Target, an ArsR regulatory protein from Actinomycetes: MPEEVLAIINAIGNSARTEMLRHLSSRAMSTRELADAVGVEHSRILRHLAVLEDLDLVVADHPRGQRRGVGRVVLWTTNRKRVEELGRRWTDYATSRRPSSAAQD

Starting binder, a nanobody (VHH): QVQLVESGGGLVQPRGSLRLSCAASGFTFDILVMSWYRQAPGKEREMVSTIFIQVNTTNYSDSVKGRFTISRDNAKNTVYLHMNSLKPEDTAVYYCNAYDPSTSPWGQGTQVTVSS

In silico complex, binder last:
């Protein structure tokens, strides 16, 4: 199994992370809003966002290293095209189709 | 390659107004987030305002809430920062950024100077 497909499975094969992607597709949300919406504690939301961000599945409006500070509210959104791309790569592998050249980027 | 060009900076008196523009070009994908950042001499670059393009949500730093407004041109990939009630502490180089988690370069920016 290609390392990229395995990384996708490990990232989105989690119900909480899938629900986070769904919520963040409808509006940008803070980590507090996500915790409430998904019913998961805040510290776990942060860990889930790190996993998703490493695959470019979510985007924050603050760069890494600038997300802490008094009065600082970081908002997140789903990268819908990236979700679609990863879904296609998973589907191509699962159905024994050739990976497209775009999947190598 | 995505290219972002900031413009509209200048010298302005306190309590004055200014409109910054950021034109995005050279991209082949939808831009998700566009942000304004600023950097004053001797300080770290800080987020000023953001617009989430696909969900049309905005965010502002506490220091500019109620004074600055981010908007976009629906017909073009251009965002604006409408700056009102300007203060000397708003003096900085203002940078536009379209979020690229790997390597978005910062351009030259546009200087805003607020003085008497």
């Amino acid at each position: 199994m290609p390392e990229e497909v395995l990384a996708i499975i490990n990232a989105i094969g989690n119900s909480a992370r899938t629900e986070m992607l769904r919520h963040l597709s409808s509006r940008a949300m803070s980590t507090r809003e996500l915790a409430d919406a998904v019913g998961v504690e805040h510290s776990r939301i942060l860990r889930h966002l790190a996993v998703l961000e490493d695959l470019d599945l979510v985007v924050a409006d603050h760069p890494r290293g600038q997300r802490r500070g008094v009065g600082r509210v970081v908002l997140w959104t789903t990268n819908r095209k990236r979700v679609e791309e990863l879904g296609r790569r998973w589907t191509d592998y699962a159905t024994s189709r050739r990976p497209s050249s775009a999947a190598q980027d | 390659q995505v290219q972002l060009v900031e413009s509209g900076g200048g010298l302005v008196q306190p309590r004055g107004s200014l409109r910054l523009s950021c034109a995005a070009s050279g991209f082949t994908f939808d831009i998700l987030v566009m942000s304004w950042y600023r950097q004053a001499p001797g300080k770290e670059r800080e987020m000023v305002s953001t617009i989430f393009i696909q969900v049309n949500t905005t965010n502002y730093s506490d220091s500019v809430k109620g004074r600055f407004t981010i908007s976009r041109d629906n017909a073009k990939n251009t965002v604006y920062l409408h700056m009102n009630s300007l203060k000397p502490e708003d003096t900085a180089v203002y940078y536009c950024n379209a979020y690229d988690p790997s390597t978005s370069p910062w351009g030259q920016g546009t200087q805003v100077t607020v003085s008497s």

The site centred on target strand residues V59, A60 and T77 and the nearby loop residues D61 and L75. It was flanked by target S26 to A28, H62 to Q66, and N79 to K81. The nanobody met this surface with all three CDRs and with framework residues Y37, R45 and M47. All mutations were in the binder, which is numbered sequentially rather than by an antibody scheme. Every structure and outcome below is a model's prediction, plausible but not tested by experiment.

## Mutant 1

L32K, Q54L, Y99S and P101A together made predicted binding much weaker than in the starting design. Binder L32 had rested against target N79, and Y99 against target V59, while Q54 and P101 had made little contact. The mutant could not be placed reliably. Losing the packing at 32 and 99 may have mattered, but neither change was isolated.

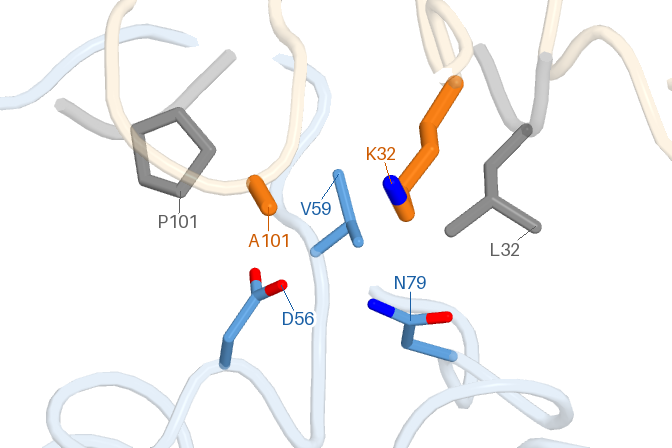
L32K and P101A near target D56, V59 and N79, with old side chains in gray, new ones in orange and target residues in blue. Here and below, any dashes link polar atoms that lie close in one sampled model; a bond that most other predictions lack is treated as absent in the text.

## Mutant 2

The predicted effect of D30W, V33E, F52N and Y99L was strongly negative, and no dependable pose emerged. Binder D30 had formed a salt bridge with target K81, and F52 had covered target A28, D61, L75 and T77. The mutations removed that acid and that ring, and put a negative charge at 33, near target D61. Any of these could have contributed.

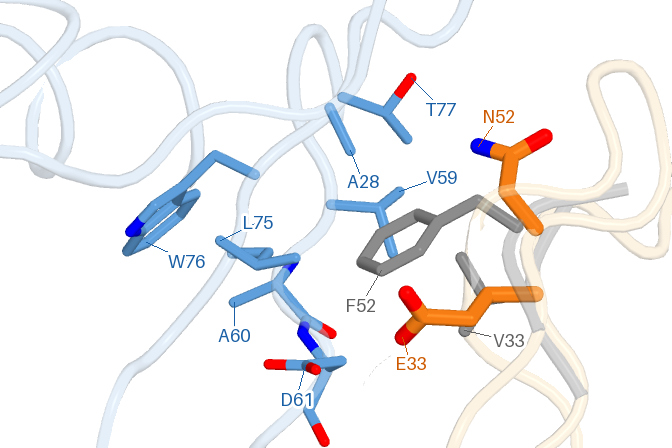
F52N and V33E, overlaid on the earlier pose, with target A28, V59, D61, L75 and T77.

## Mutant 3

With D30T, S35E, F52Y and N59M, predicted binding was greatly reduced and the pose became uncertain. Binder N59 had hydrogen-bonded to target D61 and the backbone of target V73, a role methionine is poorly suited to fill. D30T also removed the partner of target K81, and S35E brought an acid near target D61.

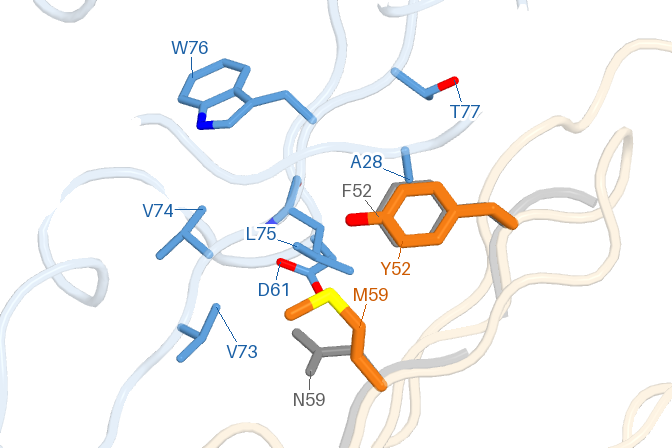
F52Y and N59M, overlaid on the earlier pose, with target A28, D61, V73 and L75.

## Mutant 4

Y99K alone left predicted binding essentially unchanged. Lysine lay against target V59 as tyrosine had, suggesting that this CDR3 position did not need a ring. Binder P101 gained contacts with target N79 and K81, while binder D30 lost its salt bridge to K81. The starting design was retained.

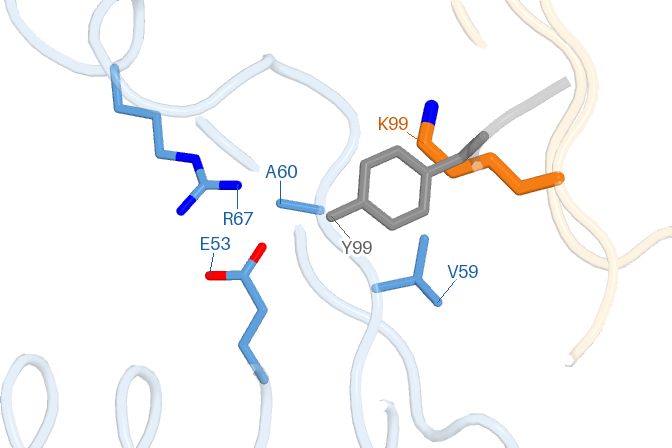
Y99K with target E53, V59, A60 and R67.

## Mutant 5

The combination of L32D, V33I, F52Y and Y99Q was far inferior by the computed score. Yet binder D32 formed a salt bridge with target R80, and I33 lay against target V59 and D61. Binder Y52 added hydrogen bonds to target D61 and the L75 backbone, and Q99 added one to target N79. These gains did not explain the result, although burying polar groups can cost more than their new bonds repay.

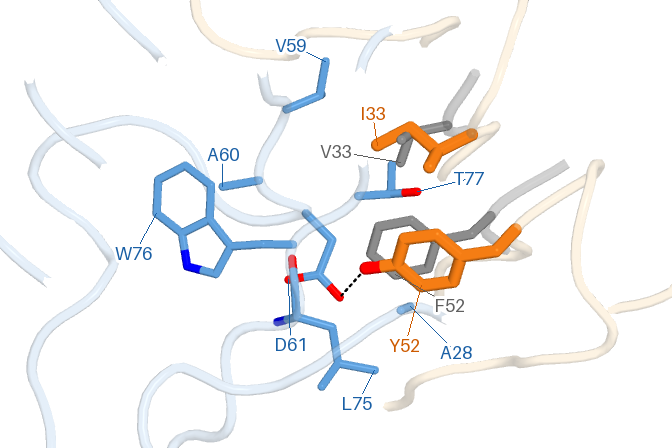
F52Y and V33I with target A28, V59, D61, L75 and T77.

## Mutant 6

The single mutation T57L sharply reduced predicted binding. The CDR2 threonine had sat against target A28, whereas the leucine mutant had no well-defined pose. This edge of the interface may require a polar group or fit a branched hydrocarbon poorly.

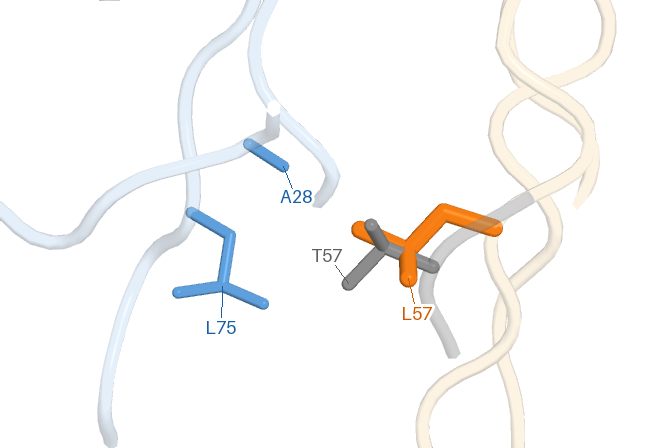
T57L with target A28 and L75.

## Mutant 7

Predicted binding was much weaker with L32F, S35R, T58N and Y99L. Binder L32 and Y99 had contacted target N79 and V59, respectively, while S35 and T58 had only grazed the target. The larger side chains at 32 and 35 might have crowded the interface, but without a reliable pose the cause remained open.

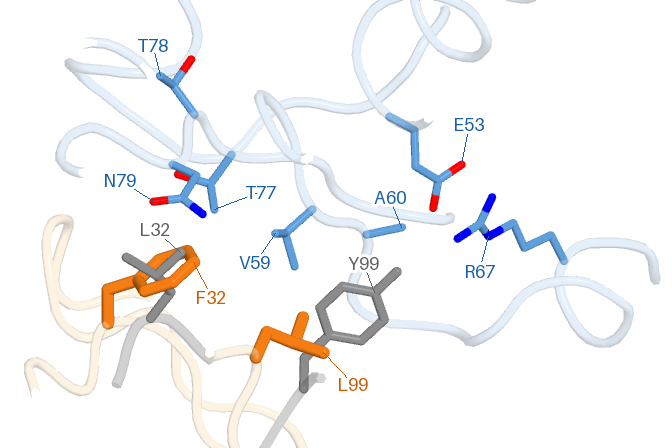
L32F and Y99L with target V59, A60, T77 and N79.

## Mutant 8

F29D, T57D, S102Y and S104R improved predicted binding. Binder D57 kept the contact with target A28 and added a hydrogen bond to its backbone. The other three positions had previously had no consistent partner. Now binder R104 formed a salt bridge with target D56, D29 approached target K81, and Y102 brushed target K81 and E85.

Complementary polar groups around an intact centre probably helped, although no single mutation could be credited. All four were carried forward in what became the best design so far.

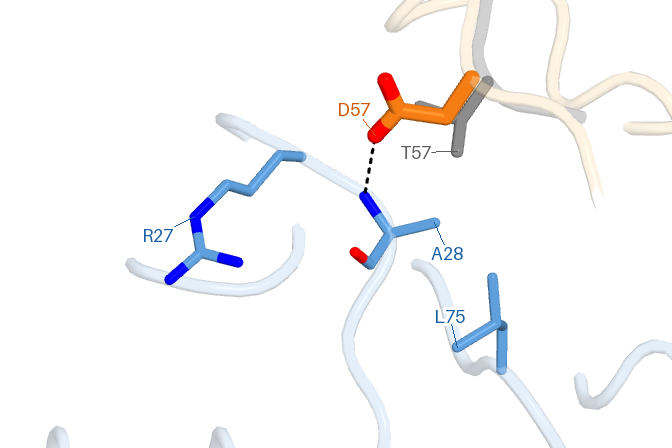
T57D with target R27, A28 and L75.

## Mutant 9

Adding L32P, N59L, P101A and Y102F had a large negative predicted effect. Binder L59 still touched target L75 but lost the asparagine's hydrogen bonds to target D61 and V73. Contact with target N79 faded at position 32, and position 101 left target K81. The binder shifted, and new contacts between its F102 and target L55 and D56 evidently did not compensate.

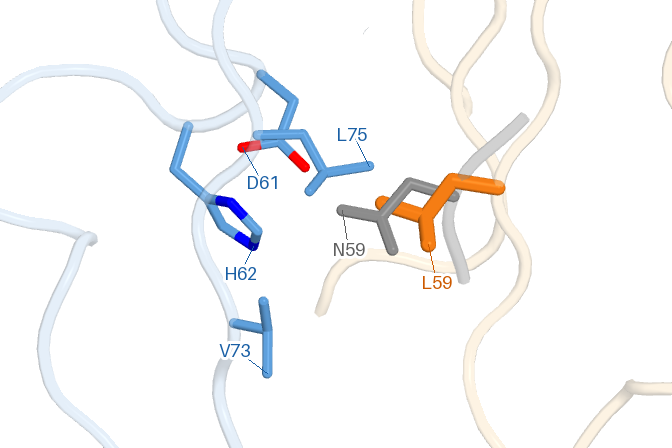
N59L with target D61, H62, V73 and L75.

## Mutant 10

D29F, F52Y, N59V and R104D made predicted binding far weaker. Valine could not reproduce the hydrogen bonds of binder N59, and the charge reversal at 104 removed the salt bridge with target D56. Binder Y52 hydrogen-bonded to target D61, and F29 found no lasting partner. In the altered pose, binder Y37, M47 and T50 lost packing along target D61 to P63.

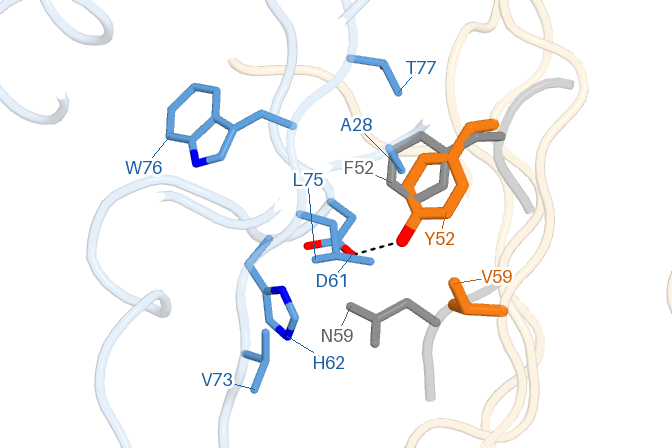
F52Y and N59V with target A28, D61, V73, L75 and T77.

## Mutant 11

Y99K, this time on the background of mutant 8, gave stronger predicted binding. The lysine only skimmed target V59 and A60, where tyrosine had pressed on V59. Binder P101 gained a backbone hydrogen bond to target N79, and binder N59 lost some packing on target D61.

The benefit may have been indirect, with CDR3 settling differently. Since the same mutation was neutral in mutant 4, it appeared to depend on the surrounding sequence. K99 was kept in the best design so far, where binder D29 paired with target K81 and Y102 hydrogen-bonded to target E85.

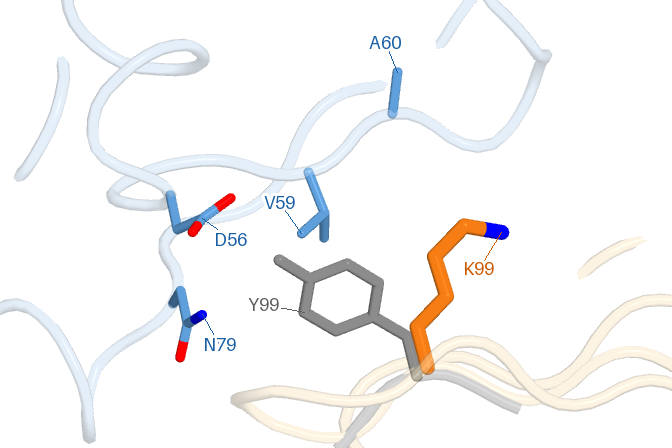
Y99K with target D56, V59, A60 and N79.

## Mutant 12

V55T was inferior by the computed score. Valine had lain across target S26 and R27, but the similarly sized threonine kept only R27, suggesting that a nonpolar surface suited this spot. Farther away, binder P101 lost its contacts with target N79 and K81, and the K81 salt bridge passed from binder D29 to D30.

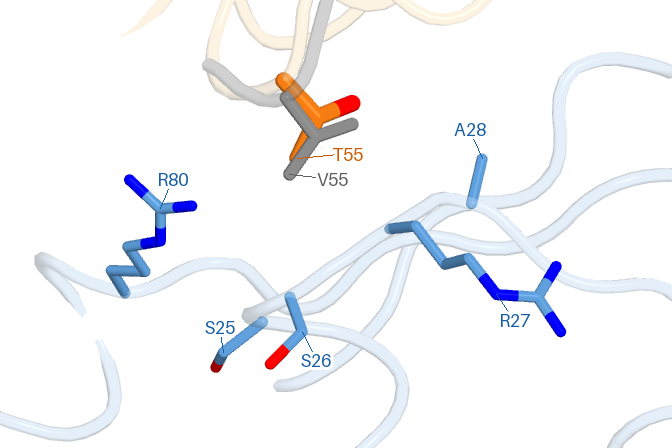
V55T with target S25, S26, R27 and A28.

## Mutant 13

The predicted effect of L32V, F52Y, P101R and R104W was negative. Binder V32 retained target N79, and Y52 again bonded to target D61. Binder R101 traded the proline's contacts for a salt bridge with target D56, but lay near the like charge of target R82. Binder W104 settled on target D61 to P63, and the pose moved, breaking framework contacts with target P63 and Q66. Repulsion and displacement may both have contributed.

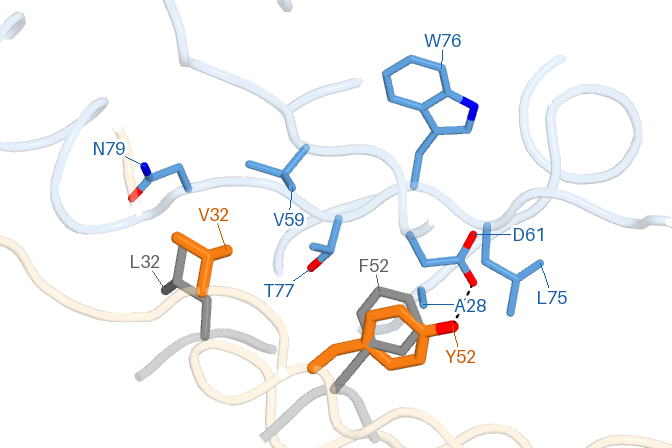
F52Y and L32V with target A28, V59, D61, L75, T77 and N79.

## Mutant 14

Q54G reduced predicted binding, although the glutamine had made only slight contact with target R80. Neighbouring binder V55 lost target S26, and binder D30 replaced D29 at target K81. Glycine may have loosened CDR2, which would explain why a peripheral residue mattered.

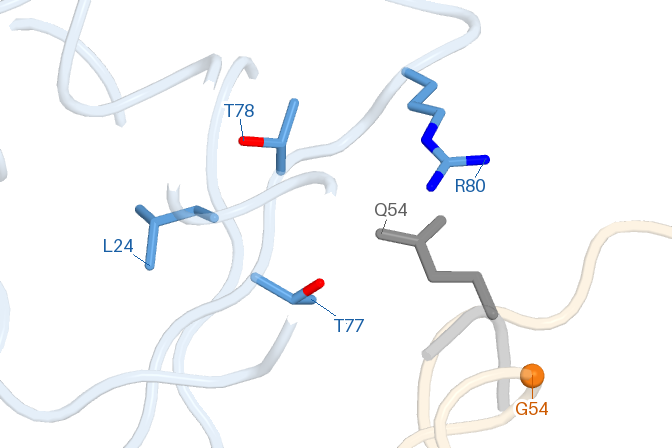
Q54G with target T77, T78 and R80.

## Mutant 15

With D57Q, predicted binding was about the same. Glutamine preserved the packing and backbone hydrogen bond at target A28 and also reached target R27, while binder R104 regained a salt bridge with target D56. Read alongside T57L, this suggested that polarity mattered more than negative charge at position 57. D57 was retained.

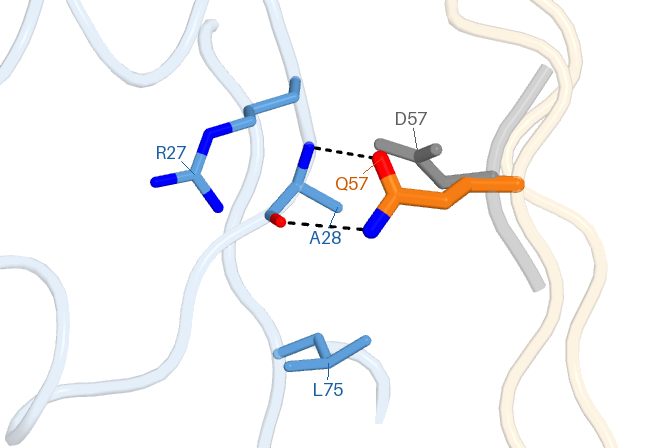
D57Q with target R27, A28 and L75.

## Mutant 16

F52L, V55T, K99R and Y102R gave weaker predicted binding. Binder L52 kept target D61 and T77 but no longer reached target A28 or L75. Binder T55 made only glancing contacts, and R102 lost the tyrosine's hold on target E85. Binder R99 hydrogen-bonded to the backbone of target A60 and D61, apparently at the expense of binder Y37, which lost target D61 and P63. Of these mutations, only V55T had been unfavorable in a test on its own.

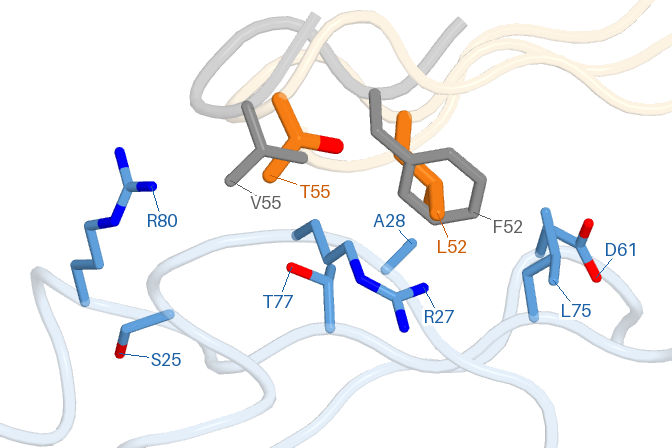
F52L and V55T with target R27, A28, D61, L75 and T77.

## Mutant 17

T50I alone had a strongly negative predicted effect, leaving no credible pose. Binder T50 had sat directly against target D61. Replacing its hydroxyl with a larger hydrocarbon group probably crowded that carboxylate or left it in too nonpolar a setting.

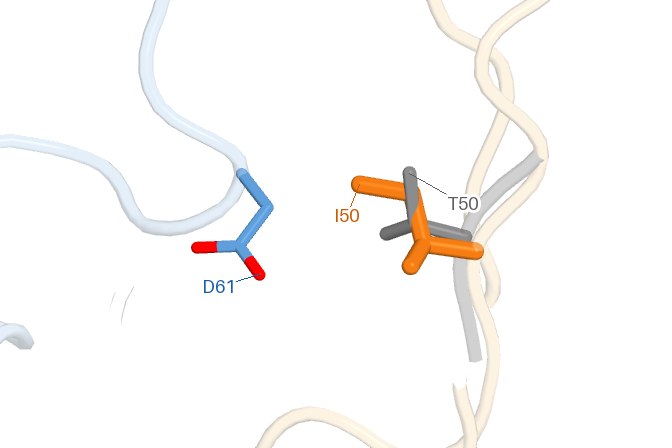
T50I with target D61.

## Mutant 18

Predicted binding fell steeply with F52S, D57G, T58G and K99E. Binder S52 kept only a faint contact with target T77, and G57 lost the hydrogen bond to target A28. Binder G58 and E99 remained marginal. The pose changed, and binder Y37 detached from target D61 and P63. Stripping side chains from CDR2 plausibly removed much of the fit.

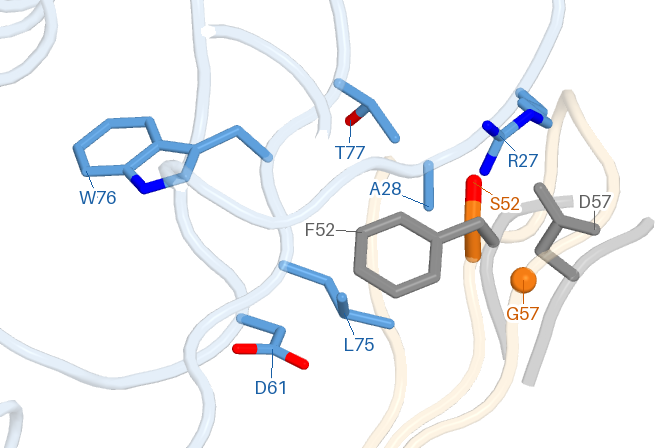
F52S and D57G with target A28, D61, L75 and T77.

## What the predictions favored

The best design overall was mutant 11, carrying F29D, T57D, Y99K, S102Y and S104R. Its predicted binding was much stronger than that of the starting design, and its interface was modelled with confidence.

Final binder: QVQLVESGGGLVQPRGSLRLSCAASGFTDDILVMSWYRQAPGKEREMVSTIFIQVNDTNYSDSVKGRFTISRDNAKNTVYLHMNSLKPEDTAVYYCNAKDPYTRPWGQGTQVTVSS

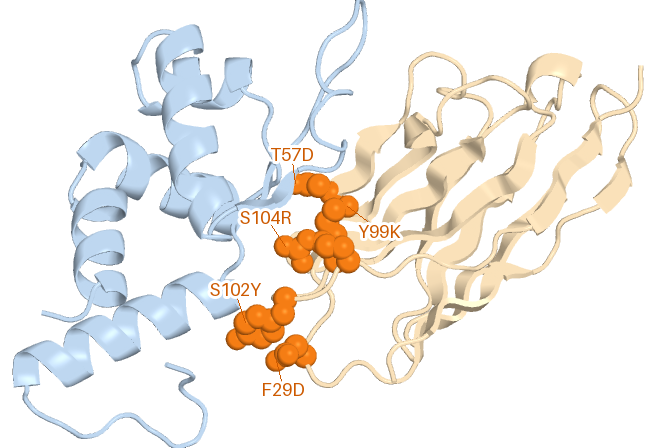
The final complex, with the target in pale blue, the binder in pale orange and side chains that differ from the start as orange spheres.

At the centre, the predictions favored binder F52 spanning target A28, D61, L75 and T77, with small, polar T50 and hydrogen-bonding N59 beside target D61. Every mutant altered at these positions fared worse, although only T50I was tested alone. Framework Y37, M47 and R45 held target D61 to Q66, and several unfavorable mutants disturbed these contacts.

At the edges, the predictions favored nonpolar V55 against target S26 and R27, glutamine over glycine at 54, and aspartate or glutamine at 57 for the target A28 backbone. Binder L32 and P101 supported target N79, an acid at 29 met target K81, and Y102 met target E85. Lysine at 99 helped only after the earlier mutations, and R104 paired with target D56 inconsistently.

The predictions argued against larger hydrophobic residues at 50 and 57, and less directly against shrinking F52, replacing the amide at 59 or adding an acid near target D61. Extra polar contacts, including those of tyrosine at 52, did not by themselves signal stronger predicted binding.